# Tuning a minibinder against a PilZ domain-containing protein

Target, a PilZ domain-containing protein: MPLNMDQDTKTNGSREHAFEKFSIDRPGKIIFVGHHLSTKTSFRCLIRSISLHGAELEVSPHLPVPNNFFLEILGIHDDIGCTVIRREEEKVTVGFNMLIDAEFLHHVIRLNFETSH

Starting binder, 75 residues: PRYFNPNQRASAQRVTAPNGRTYQMLVIQYLESGSWKALAVDEEKRVYEVDIPADPSSVDEVIERALEEIERRLQ

Structure prediction before any mutation:
């Protein structure tokens, strides 16, 4: 019997997941070096969720997203190194190559909701 | 780009208030000042920001105080 990977956290305070994903709706770009190693290529995407560890993106299902790329988030100059975890048609799930700063995540969430109010 | 910041500690969790409402909450502790910040997003995608001074001793206290303040604003 394989080891149980259910890492039940304490339920006091009703916390279920230490790496909660925040639902957002922010345009971005997938940036990488294409088949011609001297040129950068970018695909438009929509960032549907983000956490300290990763993100879920929507991108045209016909576009060949590479396994490693940089994510640009609209309104933010810093790019985030990403590795694809899985792809299901238009949905691309990525992990960040390094944990992002909590203030950076806070900033992304605030920018996303400024247009709502 | 800022990846890791050793002057901060953070957690992100889904929390349920006593009234049954759920929030996605990011909690940041600023280690230099000892102050905290909570950012919460409810099921209707409304965002709440709560600044908490440096008297709480735990994330759980911050979450509780943030939920209390959010409820106060909703009255």
């Amino acid at each position: 019997m394989p080891l149980n990977m259910d890492q039940d956290t304490k339920t006091n305070g009703s916390r279920e997941h230490a790496f909660e994903k925040f639902s957002i709706d922010r345009p971005g770009k997938i940036i990488f070096v294409g088949h011609h190693l001297s040129t950068k290529t970018s695909f438009r995407c929509l960032i549907r969720s983000i956490s300290l560890h990763g993100a879920e993106l929507e991108v045209s299902p016909h576009l060949p997203v590479p396994n490693n790329f940089f994510l640009e988030i609209l309104g933010i100059h810093d790019d985030i190194g990403c590795t694809v975890i899985r792809r299901e048609e238009e949905k691309v799930t990525v992990g960040f190559n390094m944990l992002i700063d909590a203030e950076f995540l806070h900033h992304v969430i605030r920018l996303n909701f400024e247009t709502s109010h | 780009p800022r990846y890791f910041n050793p002057n901060q500690r953070a957690s992100a969790q889904r929390v349920t208030a006593p009234n049954g409402r759920t929030y996605q909450m990011l909690v940041i502790q600023y280690l230099e000042s000892g102050s905290w910040k909570a950012l919460a997003v409810d099921e209707e995608k409304r965002v709440y920001e709560v600044d908490i001074p440096a008297d709480p001793s735990s994330v759980d206290e911050v979450i509780e105080r943030a939920l209390e303040e959010i409820e106060r604003r909703l009255q």

The binder lays a four-stranded sheet against a target helix, from Ala102 to Phe113, and a target loop carrying Glu20 and Phe22. Its N-terminal loop lies by target Asp78 and Asp101.

All structures and outcomes here are computed, and none is confirmed by experiment. Every swap is made in the binder and judged against the reference, the best design so far.

## Design 1

Does swapping glutamine 24 to proline make a better binder?

Result: No, the two are predicted to be on par. On strand 2, proline gives up hydrogen bonds to target Glu20 and the Lys21 backbone but still rests against Glu20 and Phe22, suggesting those bonds are dispensable. The starting binder remains the reference.

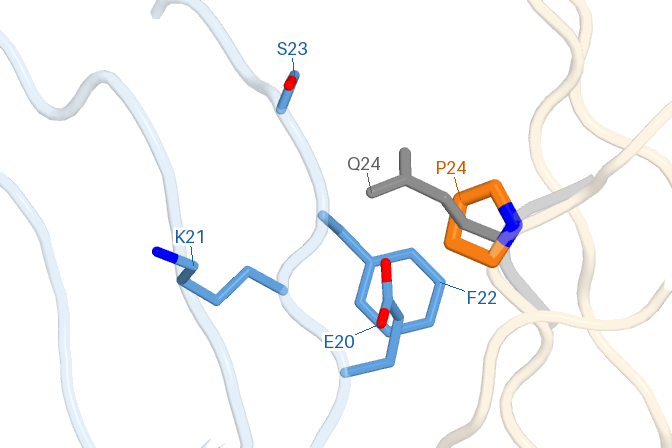
Glutamine 24 (old side chain, gray) to proline (new, orange), with target Glu20, Lys21 and Phe22 (blue). These views use one predicted model apiece and draw its polar contacts as dashes; a bond that most other predictions lack is treated as absent in the text.

## Design 2

Does glutamate 49 to aspartate improve binding?

Result: Yes, an improvement is predicted. The shorter acid on strand 4 keeps the salt bridge to target Arg110 and adds a hydrogen bond to His106, which plausibly outweighs binder Gln13 losing touch with target Arg15. This becomes the reference.

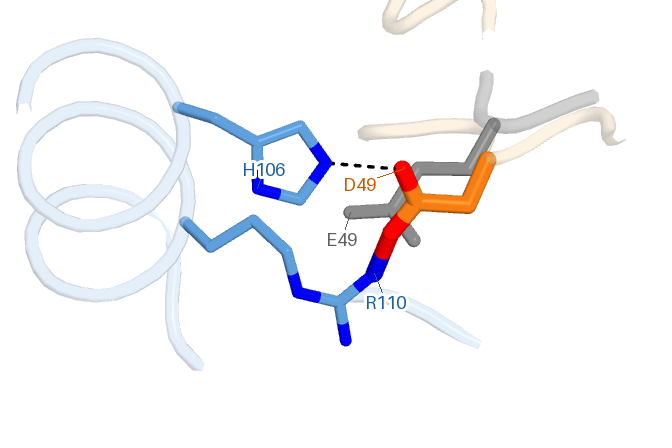
Glutamate 49 to aspartate, with target His106 and Arg110.

## Design 3

Do glutamine 13 to histidine, isoleucine 28 to tryptophan and leucine 39 to glutamine compromise binding?

Result: Yes, predicted binding suffers severely, and no reliable complex emerges. In the reference, Ile28 meets target Ala102, while Leu39 lies against His106, Ile109 and Arg110. Added bulk or polarity may disrupt that fit, though no single swap can be blamed.

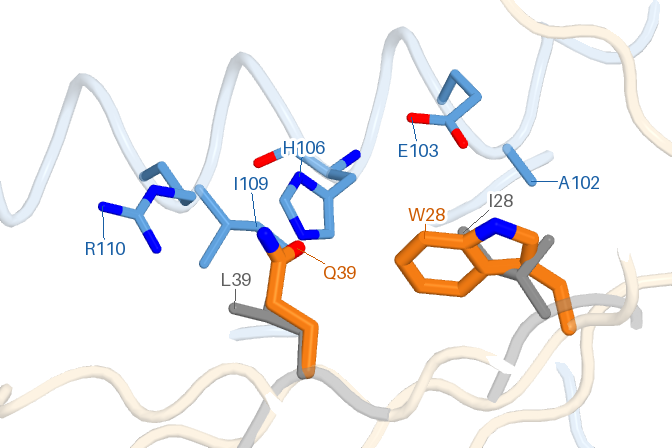
Leucine 39 to glutamine and isoleucine 28 to tryptophan, overlaid on the reference pose by target Ala102, His106 and Ile109.

## Design 4

Does valine 41 to tryptophan make the association less stable?

Result: Yes, the modelled association is far less stable. Val41, on strand 3, nestles against target Phe22 and Phe113. With tryptophan the binder cannot be placed with confidence, perhaps because the large ring lacks room.

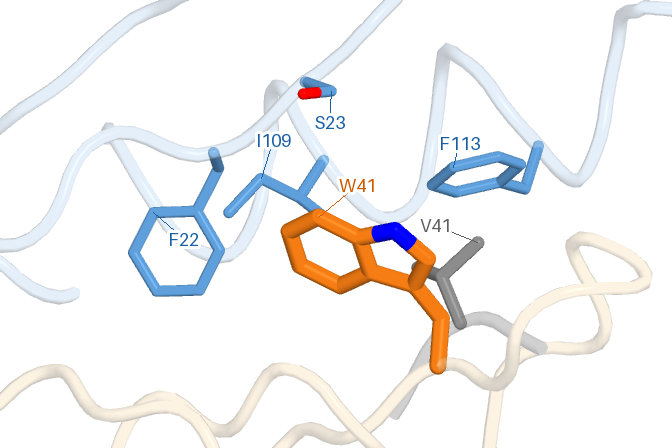
Valine 41 to tryptophan, with target Phe22, Ile109 and Phe113.

## Design 5

With glutamine 13 to arginine, is the target bound less or more avidly?

Result: About equally avidly, by prediction. Gln13, on strand 1, only grazes target Glu20, and arginine merely brushes His17 and Glu20. Binder Phe4 gains contact with target Leu99, but the reference stands.

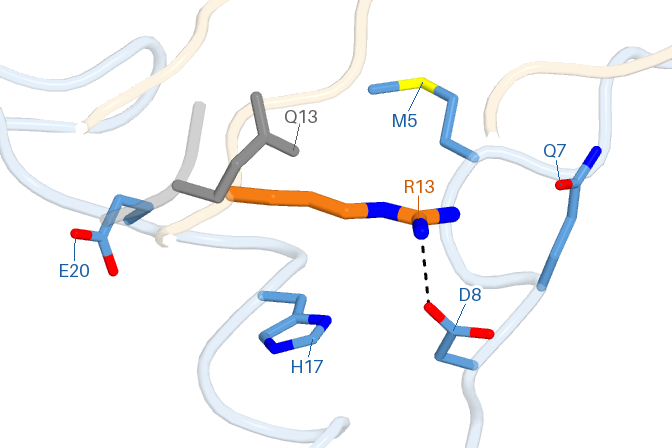
Glutamine 13 to arginine, with target His17 and Glu20.

## Design 6

Do arginine 2 to asparagine and tyrosine 30 to lysine give a better binder?

Result: No, they are computed to be level. Asn2 adds a hydrogen bond to target Asp78 and contact with Phe104, while Lys30 loses the tyrosine's hydrogen bond to target Glu103. Gain and loss may cancel, and neither swap is kept.

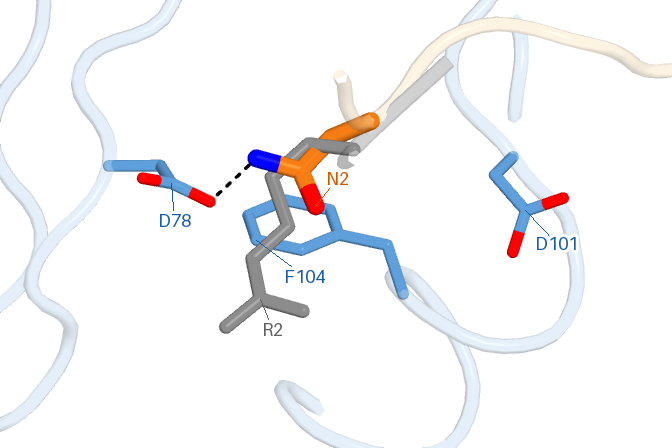
Arginine 2 to asparagine, with target Asp78, Asp101 and Phe104.

## Design 7

Is leucine 26 to isoleucine an improvement?

Result: No, a regression is predicted. This strand 2 residue still meets target Phe22 and Leu105 but trades His106 for Ile109. Both side chains are hydrophobic and equal in size, so branching nearer the backbone probably fits less well.

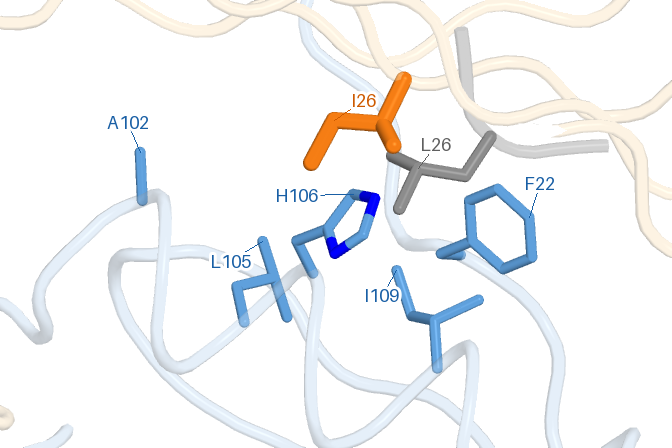
Leucine 26 to isoleucine, with target Phe22, Leu105, His106 and Ile109.

## Design 8

Does arginine 2 to proline compromise binding?

Result: No, predicted binding improves. Pro2 keeps the backbone hydrogen bond to target Asp101 and settles against Asp78 and Phe104, while binder Tyr3 gains a hydrogen bond to the target Gly81 backbone. The rigid ring may steady the loop. This becomes the reference.

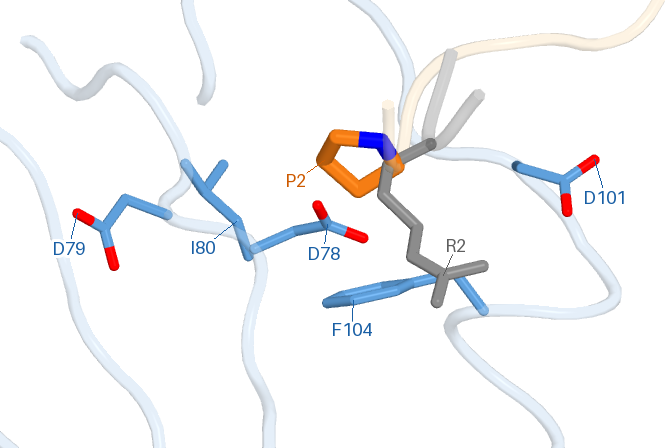
Arginine 2 to proline, with target Asp78, Asp101 and Phe104.

## Design 9

Does tyrosine 3 to isoleucine destabilize the association?

Result: Yes, it is expected to be less stable. Without the ring and hydroxyl, the hydrogen bond to target Gly81 and close packing with Met98 and Ile100 disappear. Binder Pro2 also loses its bond to target Asp101, suggesting Tyr3 anchors the loop.

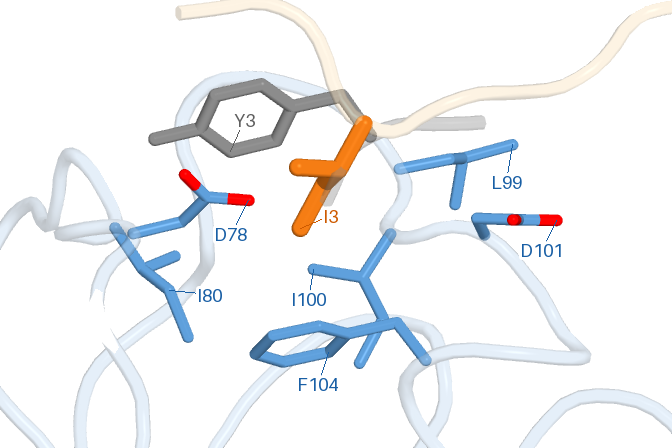
Tyrosine 3 to isoleucine, with the reference overlaid on the new pose by target Leu99, Ile100 and Asp101.

## Design 10

Do glutamine 13 to glutamate and isoleucine 28 to valine make binding less or more avid?

Result: Far less avid, as modelled. Glu13 gains a salt bridge to target Arg15, and the smaller Val28 still reaches target Ala102, so the contacts do not explain the drop.

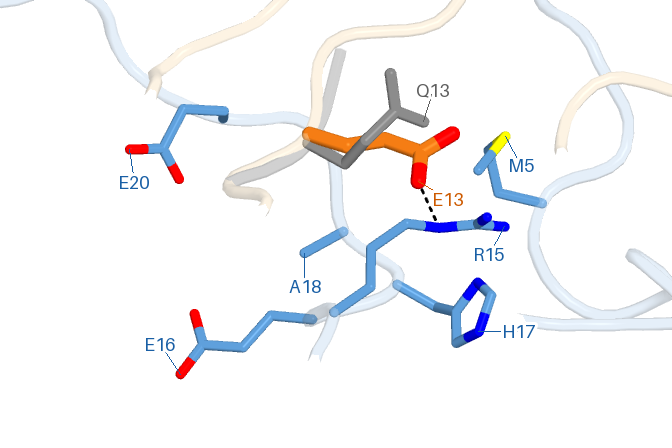
Glutamine 13 to glutamate, with the reference overlaid on the new pose by target Arg15, His17 and Glu20.

## Design 11

Is the binder better with tyrosine 3 to aspartate and alanine 12 to phenylalanine?

Result: No, it is predicted to be much poorer. Asp3 forfeits the tyrosine's hold and puts an acid near target Asp101. Phe12 reaches target Ser51 and Leu105, but binder Arg14 and Gln24 lose their polar links to target Glu20. Either swap could be responsible.

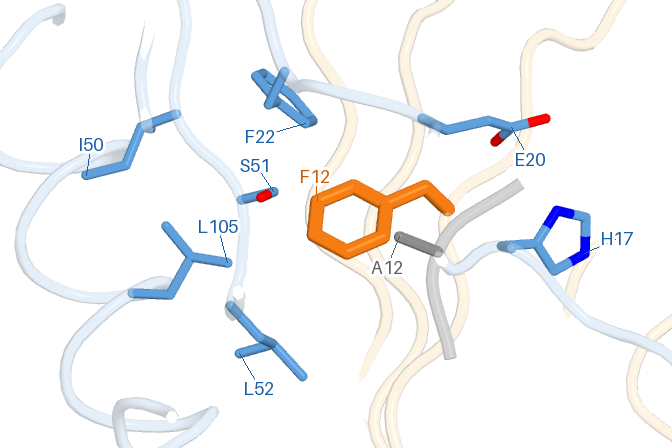
Alanine 12 to phenylalanine, with target Glu20, Phe22, Ser51 and Leu105.

## Design 12

Do leucine 39 to asparagine and valine 47 to tryptophan improve binding?

Result: No, a large regression is computed. Asn39 hydrogen-bonds to target His106 but lets go of Ile109 and Arg110. Trp47 spreads from target Phe113 onto His106 and Arg110, and binder Asp49 loses its salt bridge. Lost hydrophobic contact and crowding may both contribute.

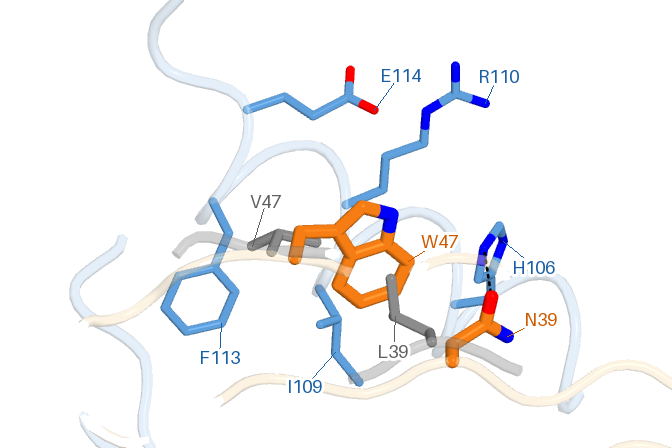
Valine 47 to tryptophan and leucine 39 to asparagine, with target His106, Ile109, Arg110 and Phe113.

## Design 13

With Pro2 now in the binder, does valine 41 to tryptophan compromise binding?

Result: Yes, predicted binding again falls sharply. No dependable arrangement replaces valine's fit against target Phe22 and Phe113, reinforcing the idea that space here is tight.

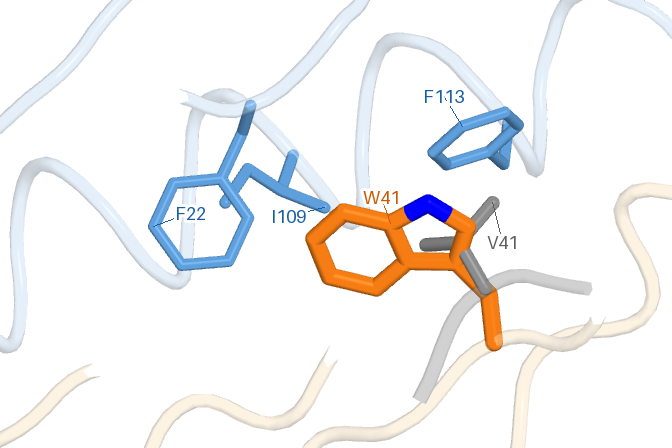
Valine 41 to tryptophan, beside target Phe22, Ile109 and Phe113.

## Design 14

Do glutamine 24 to proline and aspartate 42 to serine make the association less stable?

Result: No, the modelled association becomes more stable. Pro24 retains only target Phe22, while binder Ala12 gains a backbone hydrogen bond with target Phe19. Position 42, on strand 3, has no lasting target contact either way. Proline alone was neutral earlier, so serine or the intervening swaps may matter indirectly. Both swaps join the reference.

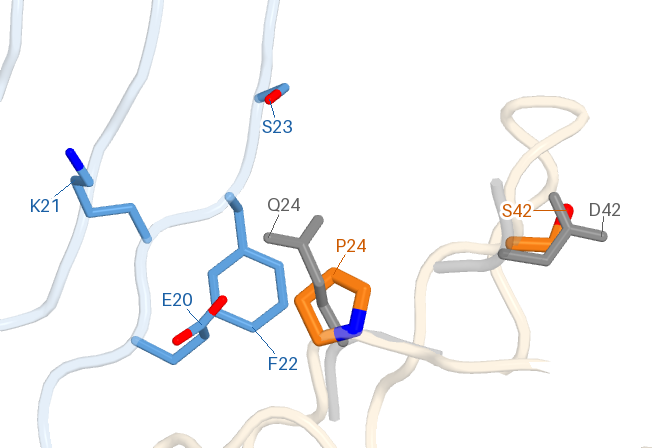
Glutamine 24 to proline and aspartate 42 to serine, with target Glu20 and Phe22.

## Design 15

With glutamine 8 to arginine, glutamine 13 to histidine and glutamate 68 to alanine, is the target bound less or more avidly?

Result: More avidly, by prediction. On strand 1, where glutamine hardly reached the target, Arg8 forms a salt bridge with Asp101 and leans on Glu103. His13 only skims the target, and position 68, on the binder's helix, makes no steady contact. Charge pairing is a plausible cause, though untested alone. All three swaps join the reference.

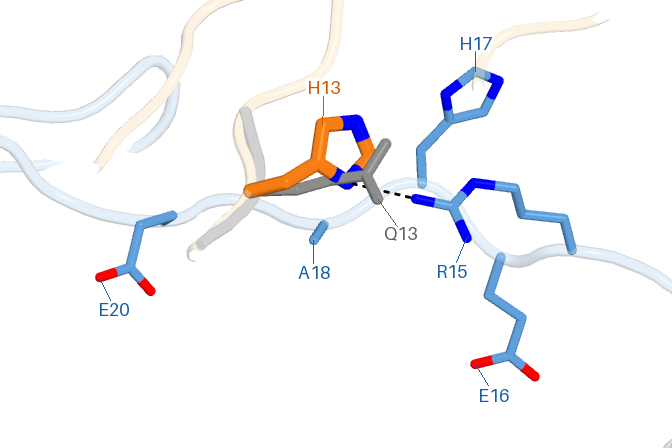
Glutamine 13 to histidine, with target Arg15, Ala18 and Glu20.

## Design 16

Do isoleucine 28 to valine, lysine 45 to tyrosine and aspartate 60 to glutamate make a better binder?

Result: No, a far poorer one is expected. Val28 loses target His106, Tyr45 adds Ser23 alongside Phe113, and position 60 stays disengaged. Binder Ala12 also loses backbone bonds to target Ala18 and Glu20. Both designs with Val28 fare badly, but neither isolates it.

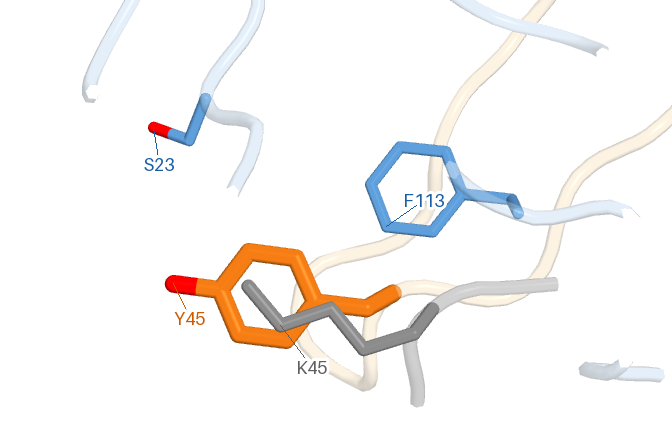
Lysine 45 to tyrosine, with target Ser23 and Phe113.

## Design 17

Are arginine 9 to threonine, histidine 13 to arginine and methionine 25 to tyrosine an improvement?

Result: No, a steep regression is predicted, with no trustworthy placement. These positions had little or no target contact, so the cause is unclear. Arginine at 13 was harmless earlier, which points tentatively to the other swaps.

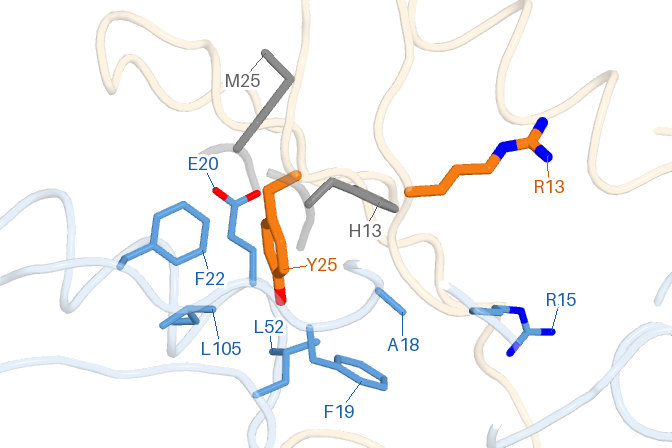
Methionine 25 to tyrosine and histidine 13 to arginine, with target Arg15, Glu20 and Phe22.

## Design 18

Do proline 2 to arginine and asparagine 5 to glycine compromise binding?

Result: Yes, computed binding is much weaker. Arg2 hydrogen-bonds to target Asp78 and Asp79 but abandons Phe104 and Asp101. Binder Tyr3 and Phe4 lose their bonds to target Gly81 and Leu99. Removing proline while adding flexible glycine probably loosens the loop.

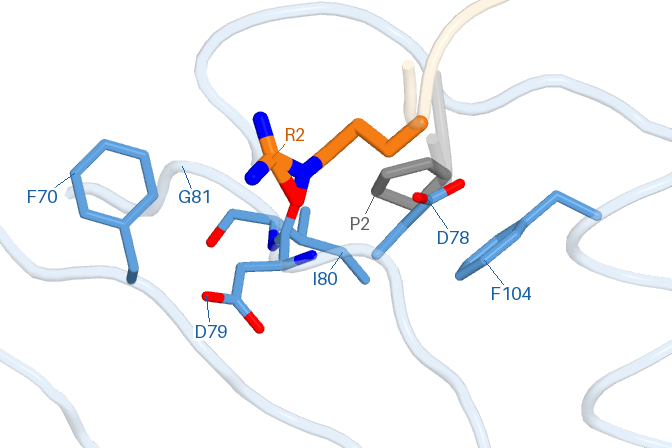
Proline 2 to arginine, with target Asp78, Asp79 and Phe104.

## Design 19

Do proline 2 to valine, methionine 25 to tryptophan and valine 47 to methionine destabilize the association?

Result: Yes, predicted stability drops greatly, and the binder's position becomes uncertain. The swaps replace Pro2 against target Phe104 and Val47 against Phe113, and add bulk near Phe22. Their effects cannot be separated.

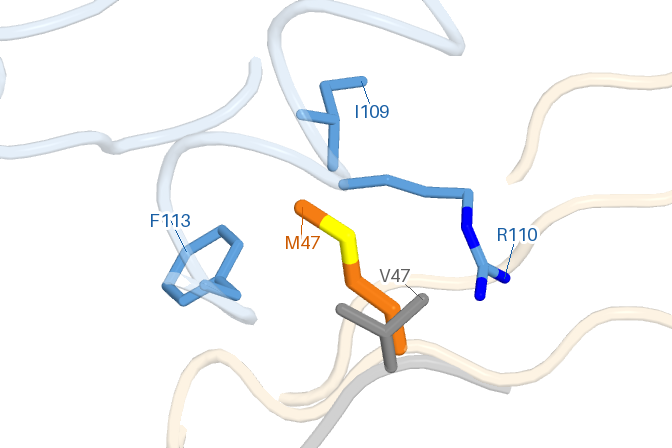
Valine 47 to methionine, overlaid on the reference pose by target Ile109, Arg110 and Phe113.

## What this target wants

The best overall is Design 15: PPYFNPNRRASAHRVTAPNGRTYPMLVIQYLESGSWKALAVSEEKRVYDVDIPADPSSVDEVIERALAEIERRLQ

It carries Pro2, Arg8, His13, Pro24, Ser42, Asp49 and Ala68. Its interface is confidently modelled, and it is predicted to bind far better than the starting binder.

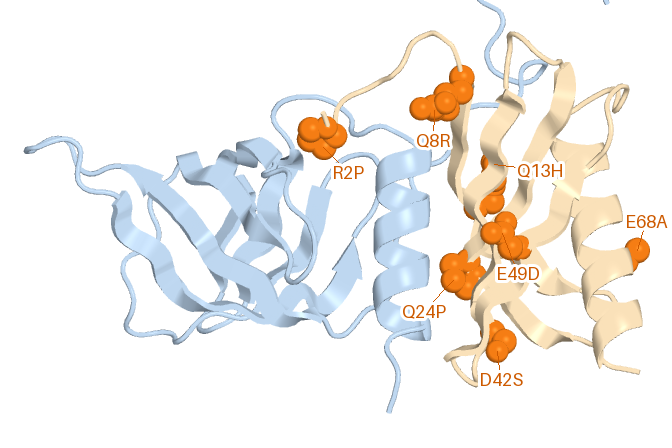
The final complex, with the target pale blue, the binder pale orange and the changed side chains as orange spheres.

Against the target helix and Phe22, the predictions favor medium and small hydrophobic side chains on the binder: Leu26, Ile28, Leu39, Val41 and Val47. Around them they favor complementary charges, with binder Asp49 facing target Arg110, Arg8 facing Asp101 and Arg14 facing Glu20. They also favor rigid Pro2 and aromatic Tyr3 in the binder's loop, and a small Ala12 whose backbone pairs with the target loop.

They argue against tryptophan at binder position 41 and isoleucine at 3 or 26. Less certainly, because those swaps come in groups, they disfavor polar residues at 39, resizing 28, added bulk at 12, 25 or 47, and a more flexible N-terminal loop.